Designing a minibinder against a Bilophila acetyltransferase

The target is ribosomal protein S18-alanine N-acetyltransferase from Bilophila.

Target sequence: MNHATPSGYGPCIRMTAGDASALAELESCCFALPWTQEAFAEALTGLTFSAFGIRDEAAGGLAAYIGVYHTPDEVEILNIAVRADRRRRGYGRLLMAAALRDAAETGILRAVLEVRTSNAPAIALYESFGFEKAGRRRGYYHDTGEDALIYVLDLTVPRLSFNPDSGRKPCEPSSPPTGK

Starting binder: MTIEEKLEKLFKEDGEKLLEEIIKQGDDEIPTILKLLKELREKYRPEPTRPAQQSFMMVQARVEKALREKIAER

Folding the sequences together gives this model.
């Protein structure tokens, strides 16, 4: 397993297929319907799915991860998951910054995501990175009938907020939510 | 029809035709595959549930691998 971390991502480590077991374990801690090791292993061997993680030095495994899809022009933020007993440490912000910087450095033009209208903490996090509401899908979430907001970030404009080495390391926010 | 069946059908109907056109033109493999996979995702957007998203990811990865193998055979 390669544990090398590129400089400039802080504590975030790019995940590989060898990390699939740790990702599945984190998923099982965070969700009633977790993704499986096989799904992560298959997705991480390809070109469209990428993930970054933060290791949990005390417990082993992962404290948090972010999963994204890559297309030629866009990165779609799929999920941010943080262990319950590791929340409010800024991990969601660190993971988002890593994913957005990686996307910008590889020439992707936009980041996009869908979020429940009721998820005010996640919306606040996204807006702090400069995401702007671009649309709405009514009744999108079938379990609740809730709408989704569509948020978009233009990655062709340099942004200091997702570069941890822009002269200063971001402070850990106490309020912005980490992923669900 | 399951998400897997929908994606496999799209691959057979649209993906192989597009891939053959791209191979004929000599275009770069990776940007081409990514464009095709984006079109498949837009046409067959998964339900916003964790099982549907997982199934979509797995089939999309399998389609990508099949496309890369097909290009390598040429």
């Amino acid at each position: 397993m390669n544990h090398a971390t590129p400089s400039g991502y802080g504590p975030c480590i790019r995940m590989t297929a060898g990390d699939a077991s740790a990702l599945a374990e984190l998923e099982s801690c965070c969700f009633a319907l977790p993704w499986t090791q096989e799904a992560f292993a298959e997705a991480l061997t390809g070109l469209t799915f990428s993930a970054f993680g933060i290791r949990d030095e005390a417990a082993g495994g992962l404290a948090a991860y972010i999963g994204v899809y890559h297309t030629p022009d866009e990165v779609e933020i799929l999920n941010i998951a943080v262990r319950a007993d590791r929340r409010r440490r800024g991990y969601g912000r660190l993971l988002m910054a890593a994913a957005l910087r990686d996307a910008a450095e590889t020439g992707i033009l936009r980041a996009v995501l869908e979020v429940r209208t009721s998820n005010a903490p996640a919306i606040a996090l996204y807006e702090s990175f400069g995401f702007e509401k671009a649309g709405r899908r009514r009744g999108y979430y079938h379990d609740t009938g809730e709408d989704a907001l569509i948020y978009v970030l233009d990655l062709t404009v340099p942004r200091l907020s997702f570069n941890p080495d822009s002269g200063r390391k971001p402070c850990e926010p106490s309020s912005p939510p980490t992923g669900k | 029809m399951t998400i897997e069946e929908k994606l496999e059908k799209l691959f057979k109907e649209d993906g192989e035709k597009l891939l053959e056109e791209i191979i004929k033109q000599g275009d770069d493999e990776i940007p081409t595959i990514l464009k095709l996979l984006k079109e498949l995702r837009e046409k067959y957007r998964p339900e916003p549930t964790r099982p549907a998203q997982q199934s979509f990811m797995m089939v999309q990865a399998r389609v990508e691998k099949a496309l890369r193998e097909k290009i390598a055979e040429r």

Nothing here is measured: all structures and outcomes are computed predictions.

Step 1 makes the binder substitution Q54K in helix 3. The glutamine rests against target W35 and A39 and hydrogen-bonds to the side chain and backbone of target T36. The variant comes out far behind the start in the prediction, with no reliable placement on the target. Lysine probably cannot replace an amide that both donates and accepts hydrogen bonds. The start remains the running best.

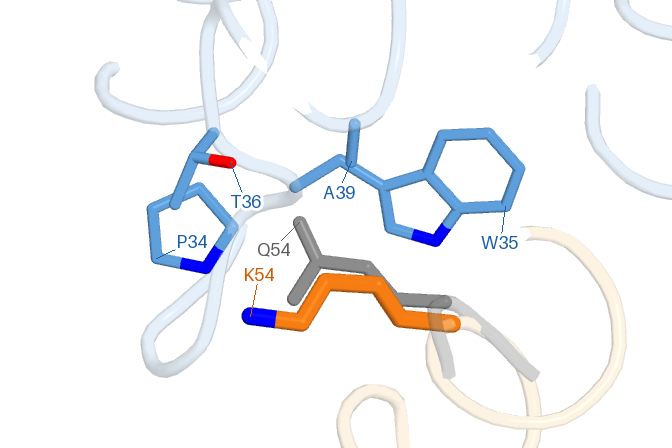
Q54K beside target W35, T36 and A39, with the old side chain gray, the new one orange and target residues blue. These views use one predicted model apiece and draw its polar contacts as dashes; the text follows the consensus of the predictions, so the two can differ.

Step 2 combines R50F, A61P and E64R in helix 3. Binder R50 forms a salt bridge with target E27 and contacts target F31, L33 and W35. Binder A61 touches target E42, and binder E64 hydrogen-bonds to the backbone of target L47. The prediction puts this variant far behind, without a trustworthy binding position. Lost polar contacts or a helix-breaking proline could each be responsible.

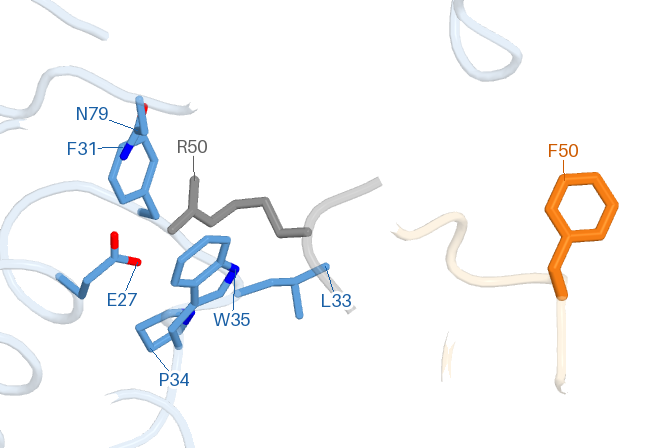
R50F overlaid on the earlier pose, near target E27, F31 and L33.

Step 3 tries I30D in helix 2, where the isoleucine lies against target L47. It comes out ahead in the prediction and becomes the running best. Aspartate touches the same leucine, so the contacts do not explain the gain. One possibility is that its negative charge stabilizes the beginning of the helix.

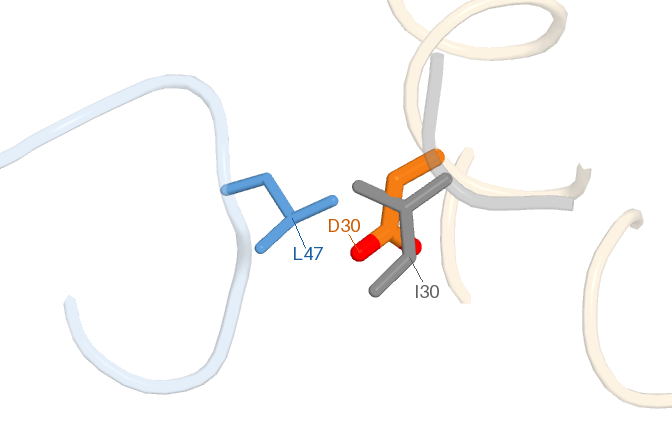
I30D beside target L47.

Step 4 brings T32I in helix 2 together with Q53E and M58K in helix 3. The threonine has no lasting target contact, the glutamine grazes target W35, and the methionine meets target A39. This set falls behind and is dropped. Binder E53 settles against target W35 and binder K58 adds contact with target E42, but helix 2 loses contacts with target L47 and P72, which may outweigh those additions.

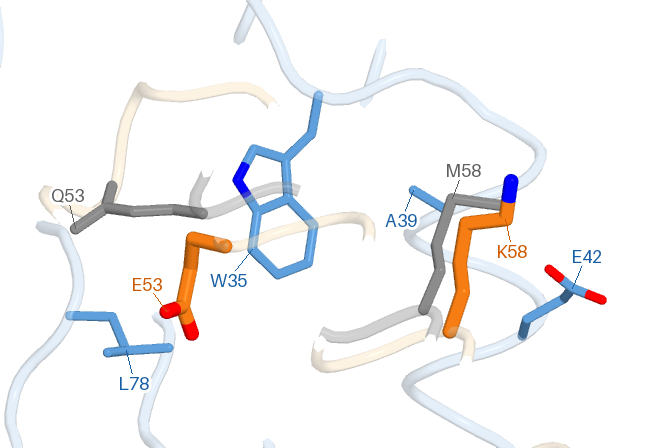
M58K and Q53E with target W35, A39 and E42.

Step 5 is R41Q in helix 2. The arginine leans on target Y69 and forms a salt bridge with target E76. The variant comes out about level and is not kept. Glutamine only brushes target Y69, T71 and E76, suggesting that this salt bridge is dispensable.

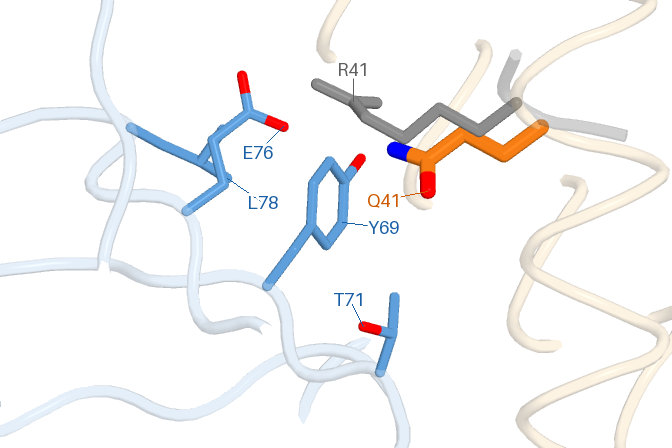
R41Q with target Y69, T71 and E76.

Step 6 makes I3E in helix 1, away from the interface, plus M58K and Q60H in helix 3. The methionine touches target A39, while the glutamine contacts and hydrogen-bonds to target Y69. In the prediction the trio comes out ahead, giving a new running best. Lysine still meets target A39, and histidine keeps the hydrogen bond while also reaching target T48, although binder R50 loses its backbone hydrogen bond to target W35. The histidine ring may fill the space better, but no substitution can be credited separately.

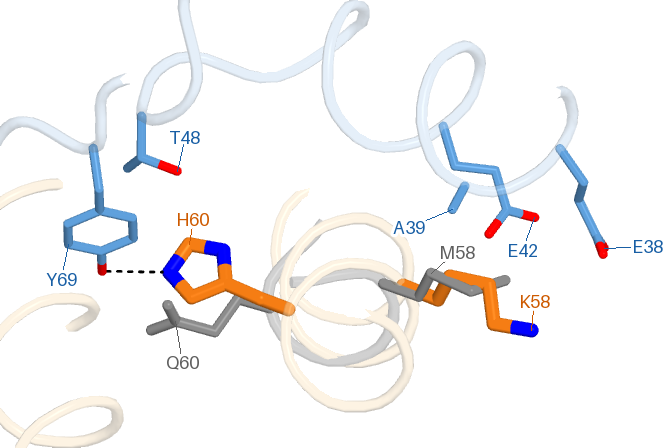
Q60H and M58K with target A39, T48 and Y69.

Step 7 tests R50K, Q54D and A61E in helix 3. The arginine pairs with target E27, the glutamine bonds to target T36, and the alanine touches target E42. The result lands far behind the running best, and no dependable complex emerges. New acids near target E42 may be repelled, and lysine keeps arginine's charge without its hydrogen-bonding geometry.

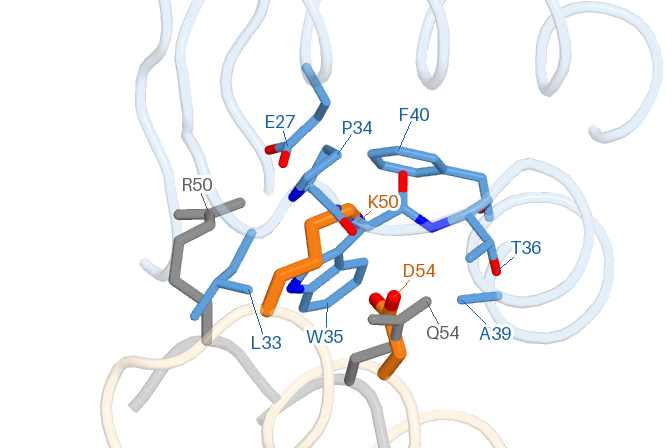
R50K and Q54D overlaid on the earlier pose, near target E27, W35 and T36.

Step 8 pairs K35W in helix 2 with P48Y in the following loop. The lysine skims target P72, and the proline sits against target Y140 and Y141. The prediction is essentially a tie, so neither is retained. Tryptophan contacts target P72 and D73, and tyrosine adds hydrogen bonds to the backbone of target H142 and D143, while binder E47 loses its bond to target H142. Added contacts need not improve a design.

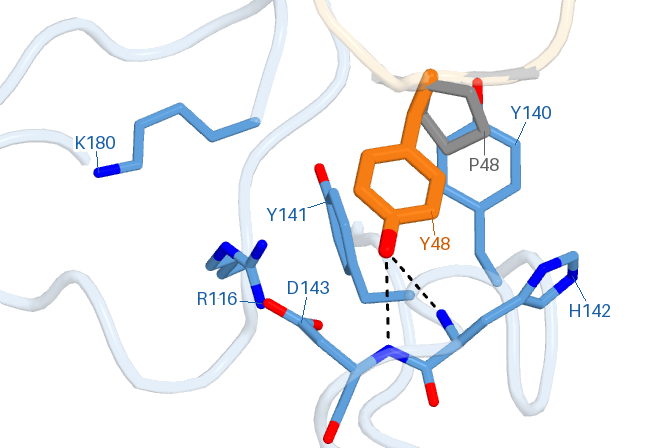
P48Y with target Y140, Y141, H142 and D143.

Step 9 introduces D27E in a loop off the interface, along with K58M and H60L. The lysine touches target A39, and the histidine engages target T48 and Y69. This variant comes out behind. Methionine meets target E38 and A39, and binder R50 gains a hydrogen bond to target N79. Leucine stays against target Y69 but gives up the hydrogen bond and the contact with target T48, a plausible cost.

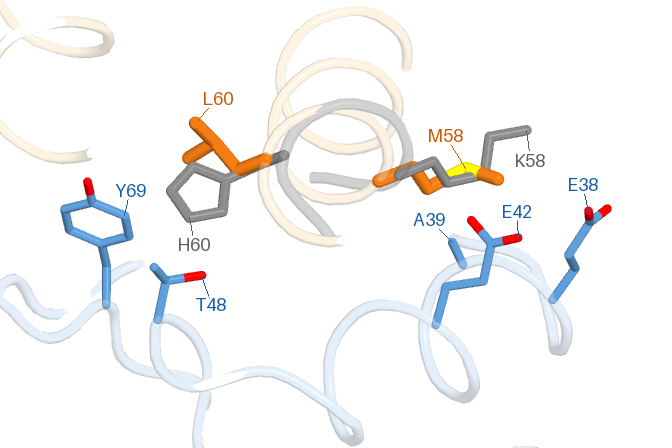
K58M and H60L with target E38, A39, T48 and Y69.

Step 10 exchanges basic residues through R45K and K58R. The loop arginine forms a salt bridge with target E76 close to target R137, and the lysine rests on target A39. The design finishes roughly even, leaving the running best unchanged. Binder K45 pairs with target E114 and binder R58 with target E42, while links to target H142 and E38 disappear elsewhere. Either basic side chain seems acceptable at these positions.

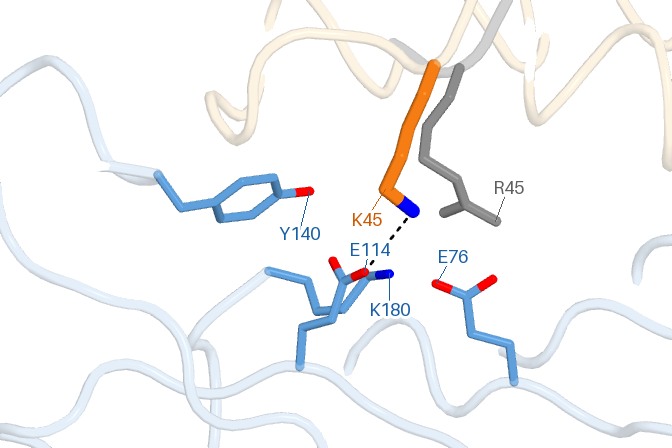
R45K with target E76 and E114.

Step 11 makes R50E alone, replacing the arginine that pairs with target E27, lies against target F31 and L33, and bonds to the latter's backbone. It comes out far behind in the prediction. Glutamate finds contacts with target F31, W35 and N79, but puts negative charge beside target E27, and binder M57 loses touch with target F49. Turning attraction into repulsion is the likely cause.

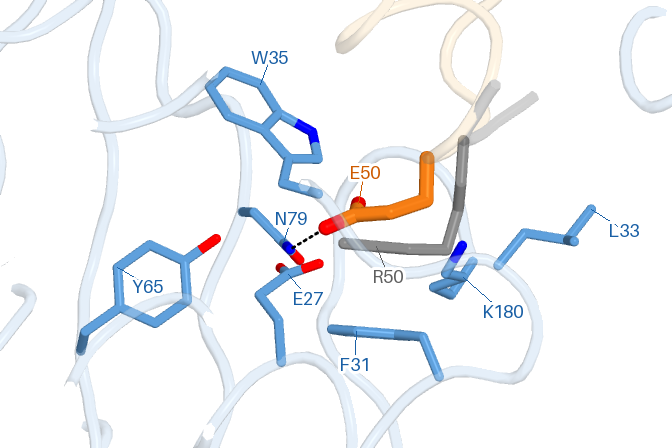
R50E with target E27, F31, W35 and N79.

Step 12 is E47P, at a loop glutamate that touches and hydrogen-bonds to target H142. The prediction places it behind. Proline scarcely reaches the histidine, so the lost interaction or a more constrained loop may account for the decline.

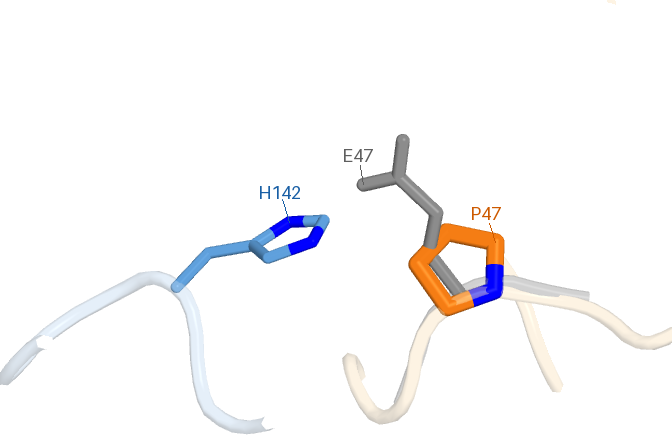
E47P beside target H142.

Step 13 joins P31L in helix 2 with Q53E in helix 3. The old residues only graze target P72 and W35, respectively. The pair comes out ahead and is carried forward. Both new side chains make fuller contact with those partners, and binder K38 also reaches target P72, though binder A61 and R68 lose contacts. Closer packing may explain the gain. Q53E and M58K have now each appeared in an improved design, which casts suspicion on T32I in step 4 without isolating it.

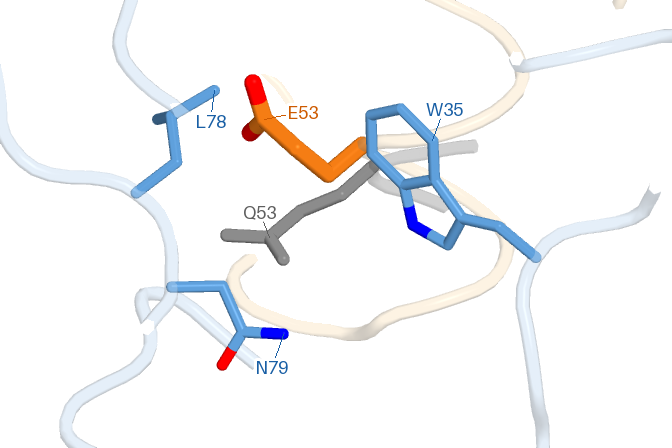
Q53E with target W35, L78 and N79.

Step 14 tries K65D, at a helix 3 position with no persistent target contact. The variant falls far behind, and its placement becomes uncertain. Direct contacts do not explain this. Aspartate may weaken the helix or add unwelcome charge near an acidic target surface.

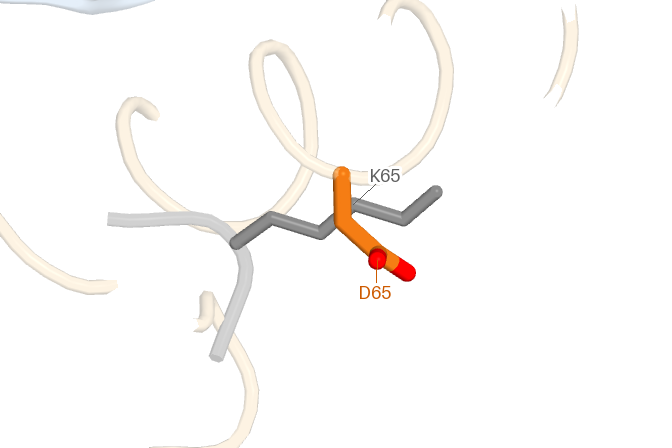
K65D overlaid on the earlier pose, with no target residue near enough to draw.

Step 15 combines L31R, R41E and R45G in helix 2 and the following loop. The leucine touches target P72, both arginines pair with target E76, and binder R45 also pairs with target E114. The prediction leaves this design far behind, with no convincing docked arrangement. Since R41Q was tolerated, likelier causes include the charge reversal, the loss of both arginines together, or disrupted leucine packing.

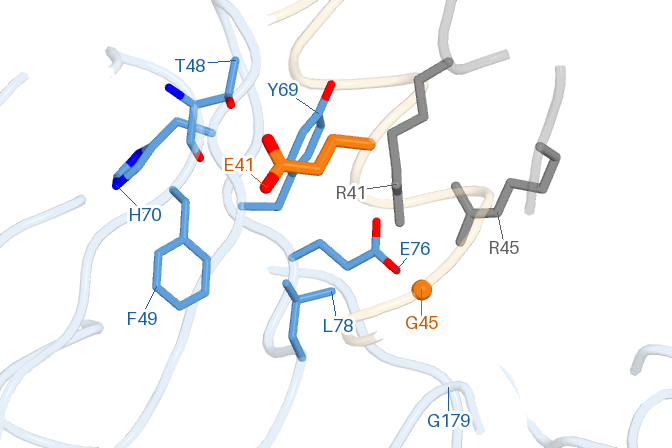
R41E and R45G overlaid on the earlier pose, near target Y69 and E76.

Step 16 makes D28S in a loop and A66L in helix 3, where neither original residue steadily touches the target. The variant comes out about level and is set aside. The new residues also stay off the interface, which may be why little changes.

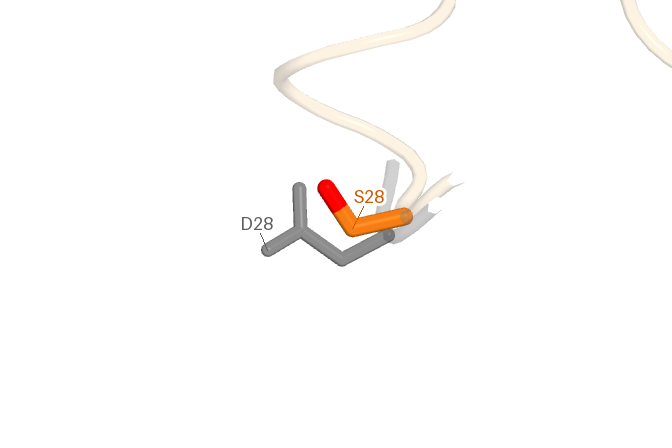
D28S, with no target residue near enough to draw.

Step 17 tests E47I, R50Q and E53Y. The loop glutamate now only brushes target H142, the arginine pairs with target E27, and the helix glutamate lies against target W35. This set comes out far behind in the prediction and cannot be placed reliably. Losing the arginine is a likely contributor, given step 11, but the other substitutions may matter too.

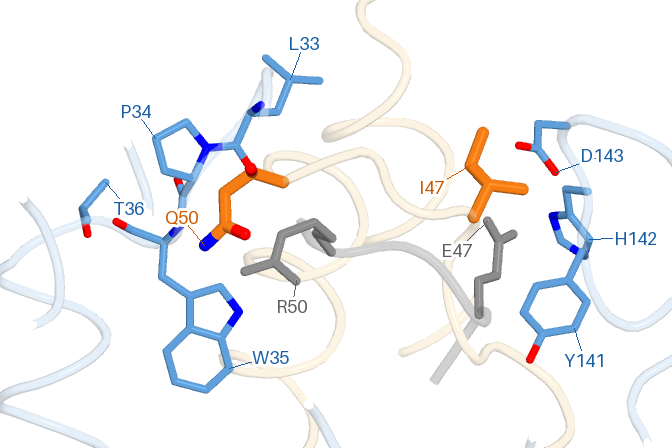
R50Q and E47I with target L33, W35 and H142.

The overall best is the design from step 13, carrying I3E, I30D, P31L, Q53E, M58K and Q60H. It comes out far ahead of the start, with a confidently predicted interface.

Final binder: MTEEEKLEKLFKEDGEKLLEEIIKQGDDEDLTILKLLKELREKYRPEPTRPAEQSFMKVHARVEKALREKIAER

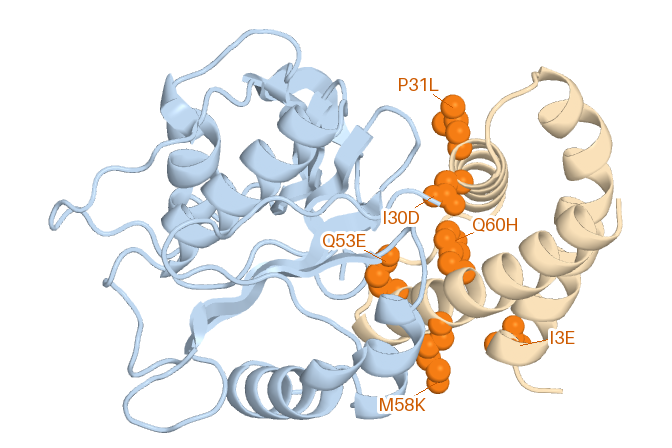
The final complex, with the target pale blue, the binder pale orange and side chains that differ from the start as orange spheres.

The predictions favor a binder whose helix 3 presents arginine at position 50 to target E27 and glutamine at 54 to target T36, the interface choices best supported by single substitutions. In the best model, binder M57 lies against target W35, F49 and Y69, and binder E64 bonds to the backbone of target L47, though neither is tested alone. Aspartate is favored over isoleucine at binder position 30. Binder L31 against target P72, E53 against target W35, K58 near target E38 and E42, and H60 against target Y69 are favored only as parts of combinations.

The binder's loop appears to suit a basic residue at 45, facing target E76 and E114, and glutamate over proline at 47. The predictions argue against an acid at binder position 50, lysine at 54, aspartate at 65 and, less certainly, removing positive charge from both 41 and 45. Larger aromatic side chains at 35 and 48 bring no predicted advantage.